# Mutating a minibinder against a Sir2-family deacetylase

A tyrosine near the start of the target chain met the starting binder in two places, touching both its helix and its first strand. The target was a Sir2-family NAD-dependent deacetylase from Ligilactobacillus equi, possibly a single domain of it, and the binder had 77 residues.

Target: MVMYVTLDKKHVSHFHMVQHDRSVMYSLGDATLVHCIRPDGHYYQVRLGLDKSKDEVHGFYIEAGTFVAFESLGDSNAGFAQISFNFMAIGDNSLMMPNKNQLLQALPAPKNVIERLAIEG

Starting binder: MKKLRRILRKLAKLSLELMEKMDEEDPDSNDFIVIAVDPDPDDDDDEVRVTIPRFVVDPGNGGRARVVAEEEVVLTD

The two are predicted to dock like this:
């Protein structure tokens, strides 16, 4: 099973967490900036895309329990970014989407990123 | 290759249309749409069946998300 998410300038994928490992891949359109906060609070970014000169990768692996947000880089004429995941769990208890206050209290990650990309509540 | 790319562009268009509809219904919603595809490599049909779960977030319950609706759509090349 493959899951597809579409993003544009108005629609980001806000910080969320799943309790299983994910392969995340570029599909079509703009490159995607992936924001990751590990459970220990370590923050890193990955660019999903096709342009090696911009250090973009076609896909990468995200460890279970990582808080993840996606946003389109808006770097093409497509007007959208599309990414895919393999074997995403679908269920009431498999996805957590804490608000910015919950994340700011729980994680020592960059406050400006959390404030921009977490849900309000 | 060209068939898959066309299908994926149709998925993107569908997603954008659904997100715009959700914004019109409730612009403050935290709901989101994921398109699930189960490709069958043995299937010669021009049709692709997709499942579109709608997730909502319970603000009073630690930010748990749950599926409140699923829609099935058939896409053709």
């Amino acid at each position: 099973m493959v899951m597809y998410v579409t993003l544009d300038k108005k629609h980001v994928s806000h910080f969320h967490m799943v309790q299983h490992d994910r392969s995340v891949m570029y599909s079509l359109g703009d490159a995607t900036l992936v924001h990751c906060i590990r459970p220990d609070g370590h923050y890193y970014q990955v660019r999903l895309g096709l342009d090696k000169s911009k250090d973009e990768v076609h896909g990468f692996y995200i460890e279970a329990g990582t808080f993840v947000a996606f946003e389109s880089l808006g770097d093409s004429n497509a007007g959208f970014a599309q990414i895919s995941f393999n074997f995403m769990a679908i269920g009431d208890n498999s996805l957590m989407m804490p608000n910015k206050n919950q994340l700011l209290q729980a994680l020592p990650a960059p406050k400006n990123v959390i404030e921009r990309l977490a849900i309000e509540g | 290759m060209k068939k898959l790319r066309r299908i994926l562009r149709k998925l993107a268009k569908l997603s954008l249309e659904l997100m715009e509809k959700m914004d019109e219904e409730d612009p403050d919603s935290n709901d989101f749409i994921v398109i699930a595809v189960d490709p069958d490599p043995d299937d010669d049909d021009d049709e692709v069946r997709v499942t579109i779960p709608r997730f909502v977030v319970d603000p009073g319950n630690g930010g748990r998300a749950r599926v409140v609706a699923e829609e099935e759509v058939v896409l053709t090349d």

Nothing was measured in a lab: the structures and the effects of mutations were all computed.

The binder's helix lay across target Y4, T6, H11 and F80. Its first strand paired with target V2 and Y4, and its third with target L95 and M97. Each mutant was compared with the template, the best design up to that point. Mutations always refer to binder residues.

## 1. A36G

Binder A36, in the first strand, packed against target M1 and M3. Carrying A36G, the binder was predicted to attach about as firmly, and the template was kept. Glycine only grazed target V2 and M3, so the methyl group seemed dispensable in this setting.

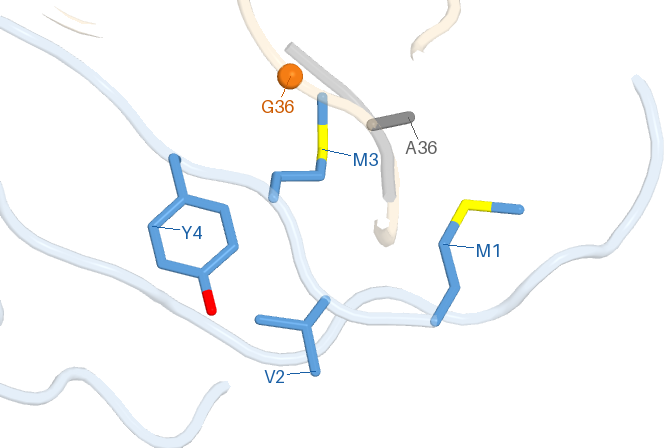
A36G beside target M1, V2, M3 and Y4, with the old side chain gray, the new one orange and target residues blue. Dashes in these pictures mark polar contacts in a single prediction; only those that persist from model to model count as bonds in the text.

## 2. A36T and A65G

Binder A36 touched target M1 and M3, while third-strand A65 packed on target L95 and hydrogen-bonded to its backbone. As a result of A36T and A65G, predicted affinity decreased. Threonine kept only M1, and glycine kept only the backbone bond. Binder F32 left target M97 for S13, and binder D23 gained target K10. Thinner hydrophobic packing may explain the decline, but neither mutation could be blamed alone.

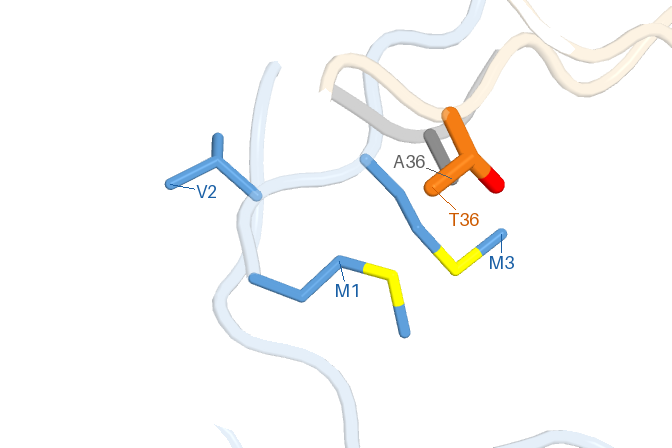
A36T with target M1, V2 and M3.

## 3. D23E

Binder D23, late in the helix, hydrogen-bonded to target H11. With D23E, the modelled binder held the target less firmly. No reliable pose emerged. Glutamate keeps the charge but adds a methylene, which may have carried the carboxylate past its partner.

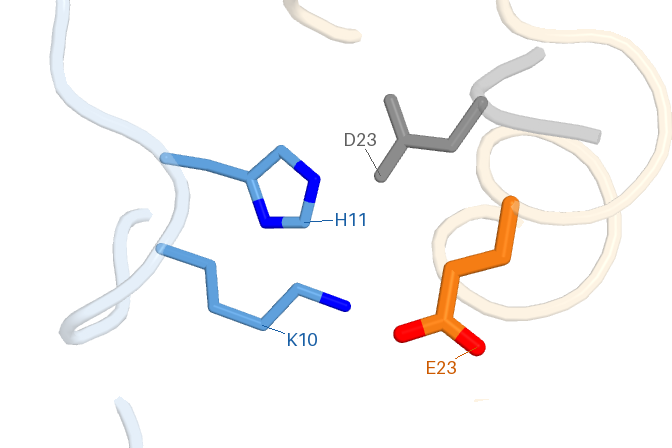
D23E laid onto the template's pose, near target K10 and H11.

## 4. D23E and F55A

Binder D23 bonded to target H11, and second-strand F55 rested on target L95. Together, D23E and F55A left a far weaker predicted binder. Its placement was uncertain. The drop exceeded that of D23E alone, suggesting that removing the aromatic ring added a cost.

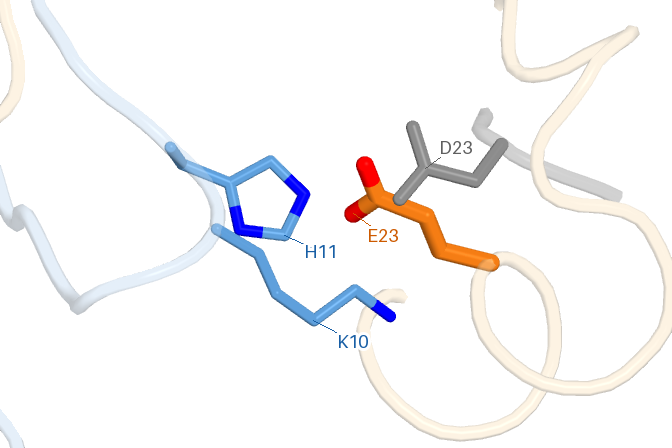
D23E superimposed on the template's pose, with target K10 and H11.

## 5. R5N and F55W

Binder R5, in the helix, skimmed target L28, and F55 packed on target L95. Carrying R5N and F55W, the binder was expected to attach with similar firmness, so the template stood. Asparagine still skimmed L28, while tryptophan only brushed target D92 and L95. New contacts from binder T51 to target I90 and binder V67 to target G91 may have compensated.

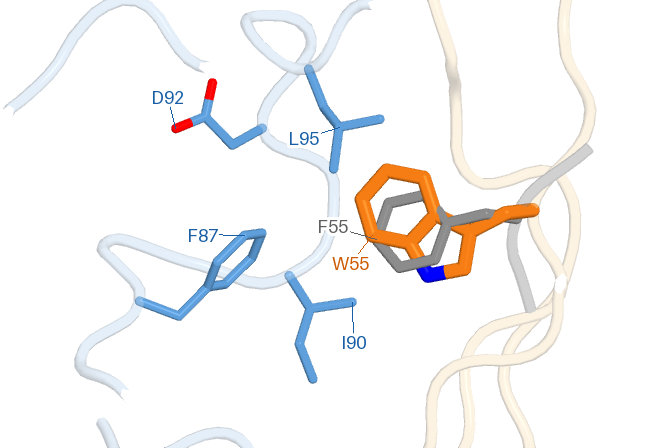
F55W among target F87, I90, D92 and L95.

## 6. M19K

Binder M19 reached from the helix to target T6 and H11. As a result of M19K, computed affinity fell. The model could not place the mutant with confidence. Lysine has a similar reach, but its charged tip probably suited this packing site poorly.

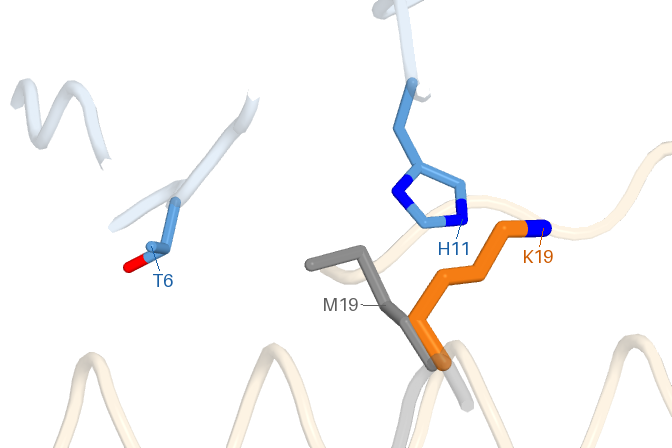
M19K next to target T6 and H11.

## 7. L11R and L16Y

In the binder's helix, L11 packed on target Y4, and L16 on target T6, D8 and F80. With L11R and L16Y, the binder held the target far less firmly in the prediction. There was no dependable pose to inspect. Charge against the tyrosine ring, crowding at position 16, or both could have been responsible.

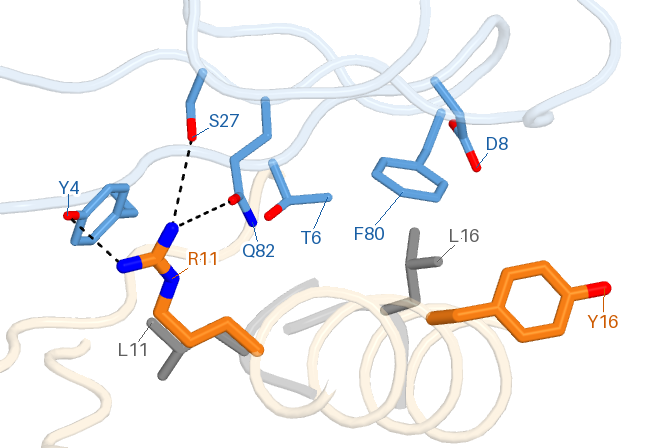
L16Y and L11R with target Y4, T6, D8, S27, F80 and Q82.

## 8. N30L

Binder N30, in a loop, lay against target I119. N30L left an about equally good predicted binder and was not adopted. Leucine touched the same isoleucine. A hydrophobic partner might seem a better match, but this peripheral contact apparently mattered little.

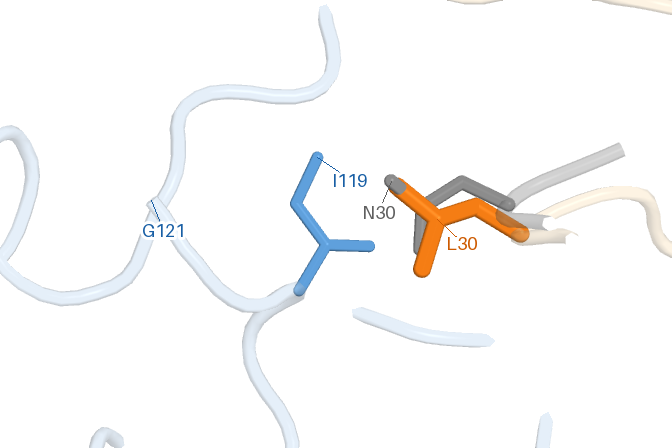
N30L near target I119 and G121.

## 9. A12T

Binder A12, in the helix, packed on target F80. Carrying A12T, the binder was predicted to attach with much the same firmness, and the template remained. Threonine kept F80 and hydrogen-bonded to target Q82. Binder S15 also gained a bond to target T6, but binder L8 lost target L28, so gains and losses may have cancelled.

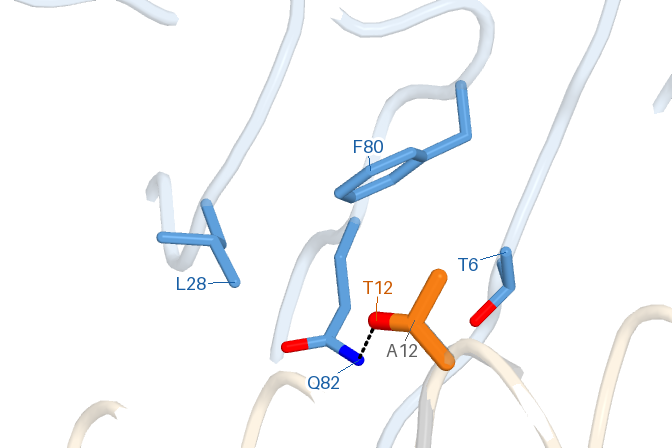
A12T amid target T6, L28, F80 and Q82.

## 10. R5K

Binder R5 made only glancing contact with target L28. After R5K, computed affinity held roughly steady, and the mutation was set aside. Lysine packed on L28 as binder L8 lost that contact, and binder S15 again bonded to target T6. One side chain seemed simply to have replaced another on L28.

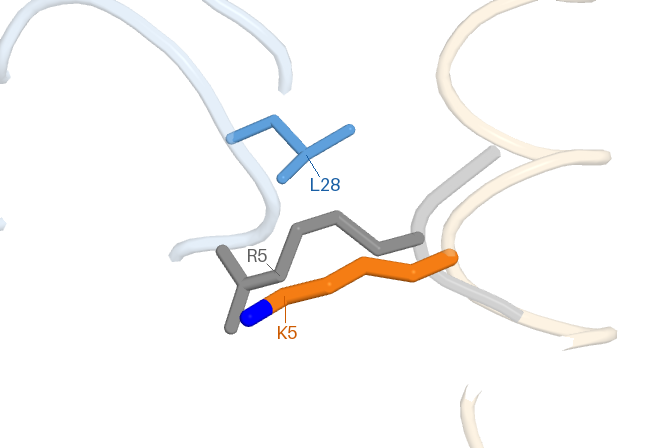
R5K beside target L28.

## 11. D23M

Binder D23 offered its carboxylate to target H11. With D23M, the modelled binder held the target far less firmly. No trustworthy pose was found. Methionine cannot reproduce that carboxylate's hydrogen bond, and together with D23E this suggested that both polarity and short reach mattered.

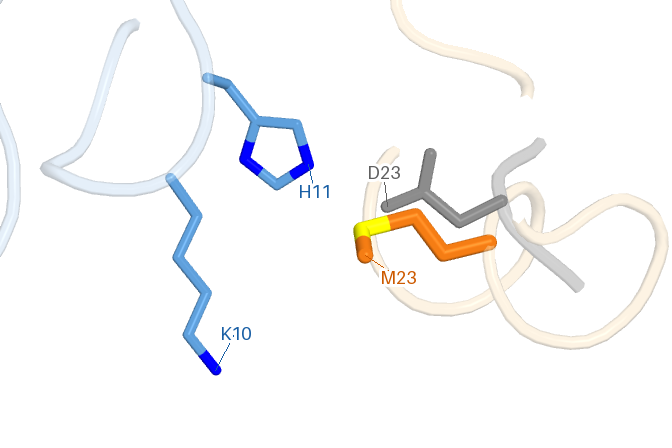
D23M with target K10 and H11.

## 12. A12W and R66E

Binder A12 sat against target F80, whereas third-strand R66 had no lasting target contact. A12W and R66E left a weaker predicted binder. Its pose was unresolved. A site that accepted threonine may have lacked room for tryptophan, although the charge reversal could also have contributed.

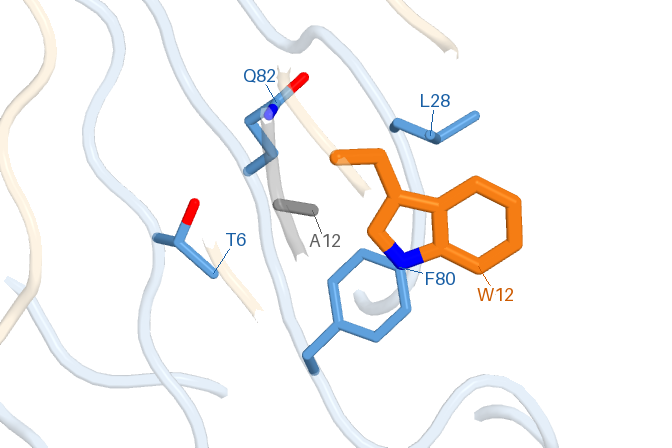
A12W among target T6, L28, F80 and Q82.

## 13. V34E

Binder V34, in the first strand, packed on target M3 and V5. Carrying V34E, the binder was predicted to attach far more firmly, and this mutant became the template. Glutamate packed on the same two residues, while binder A36 lost target M1. No new salt bridge or hydrogen bond appeared, so the contacts did not explain the gain. Possibly the methylenes preserved the packing while the charged tip reached solvent.

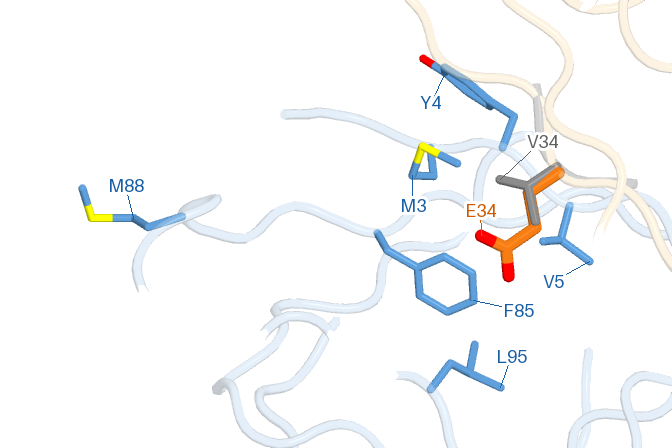
V34E with target M3, Y4, V5, F85, M88 and L95.

## 14. A36G

In the template carrying E34, binder A36 packed only on target M3. As a result of A36G, predicted affinity decreased sharply. Glycine just grazed target M1, V2 and M3, and binder E34 lost M3 too. A mutation tolerated beside V34 was costly beside E34, perhaps because the strand now relied more on alanine to stay seated.

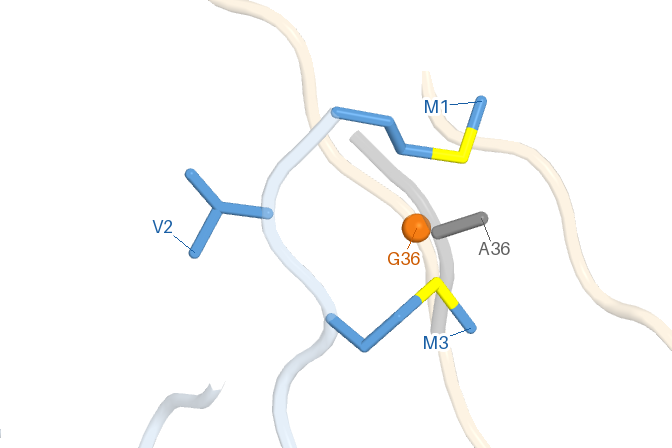
A36G beside target M1, V2 and M3.

## 15. R9A and E20A

In the binder's helix, R9 brushed target L28, and E20 formed a salt bridge with target K10 while lying near the like-charged target D8. With R9A and E20A, the binder was expected to hold the target far less firmly. A9 still brushed L28, but A20 made no stable contact, and packing gained between binder F55 and target L95 did not make up the difference. The lost salt bridge was the likeliest cause, though E20A was never tried alone.

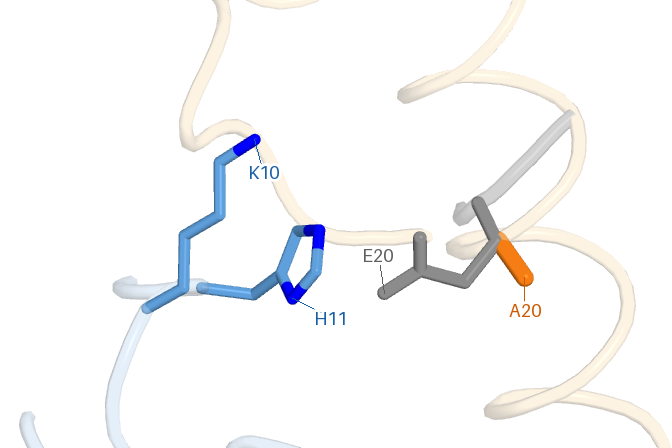
E20A near target K10 and H11.

## 16. S15N and P41A

Binder S15, in the helix, packed on target T6, while loop residue P41 had no persistent target contact. S15N and P41A left a stronger predicted binder, which became the template. Asparagine kept the packing and hydrogen-bonded to both the side chain and backbone of T6. A41 stayed out of contact, binder R5 lost target L28, and binder M19 lost T6. The amide's two bonds plausibly drove the gain, but a loop effect from P41A could not be excluded.

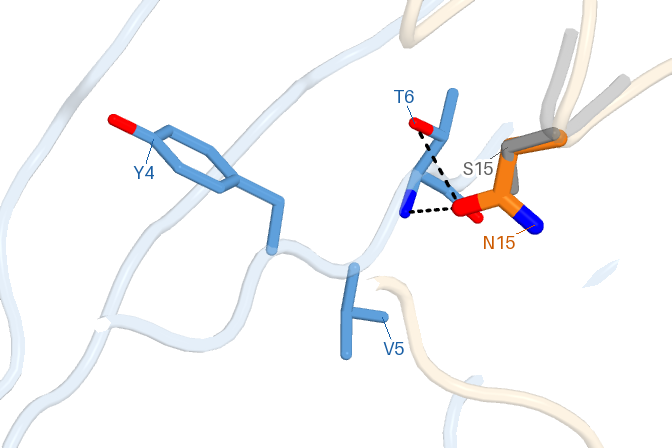
S15N with target Y4, V5 and T6.

## 17. A36G

Binder A36 still packed on target M3 in the template carrying N15, E34 and A41. Carrying A36G, the binder was predicted to attach less firmly, so alanine stayed. Glycine again only skimmed target M1, V2 and M3, although binder P53 gained M3 and binder R5 regained target L28. In both templates containing E34, alanine's packing or its stiffer backbone appeared to matter.

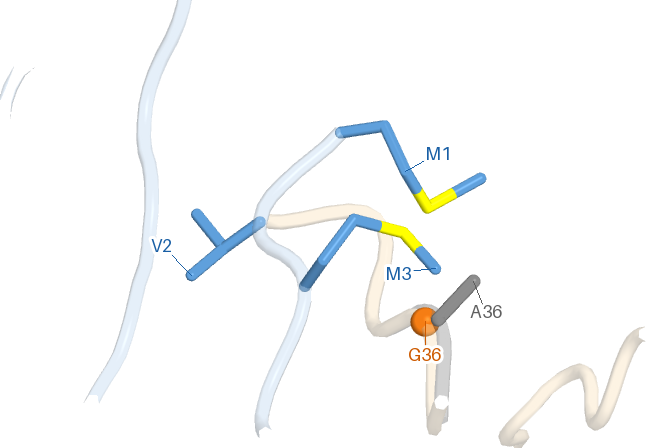
A36G alongside target M1, V2 and M3.

## What this target wants from a binder

The best design was mutant 16, combining V34E, S15N and P41A. Its predicted binding was far better than the starting binder's, and its interface was modelled with confidence.

Final binder: MKKLRRILRKLAKLNLELMEKMDEEDPDSNDFIEIAVDPDADDDDDEVRVTIPRFVVDPGNGGRARVVAEEEVVLTD

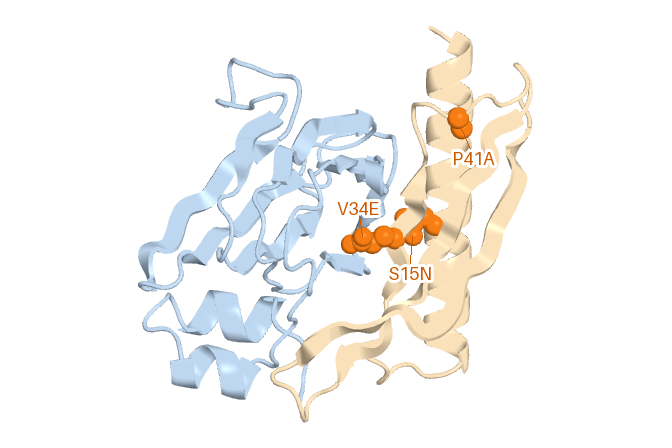
The final complex, with the target pale blue, the binder pale orange and side chains that differ from the start as orange spheres.

Along the binder's helix, the predictions favored uncharged packing residues: L11 on target Y4, a small residue at 12 against target F80, L16 on target T6 and D8, and M19 on target H11. They also favored well-placed polar groups: D23 for target H11 and, on evidence from paired mutations, N15 for target T6 and E20 for target K10.

In the strands, backbone bonds from binder I35, V37, G63 and A65 to target Y4, V2, M97 and L95 were present in both the starting and final designs. The predictions favored glutamate at 34, which ended up against target M3, V5 and F85, with alanine at 36. Binder positions 5 and 30 accepted the alternatives tried.

The predictions argued against lengthening D23 or making it nonpolar, putting lysine at 19, or using glycine at 36 alongside E34. Less certainly, because they came in pairs, they disfavored arginine at 11, large aromatics at 12 or 16, threonine at 36, and trimming the side chains at 20, 55 or 65.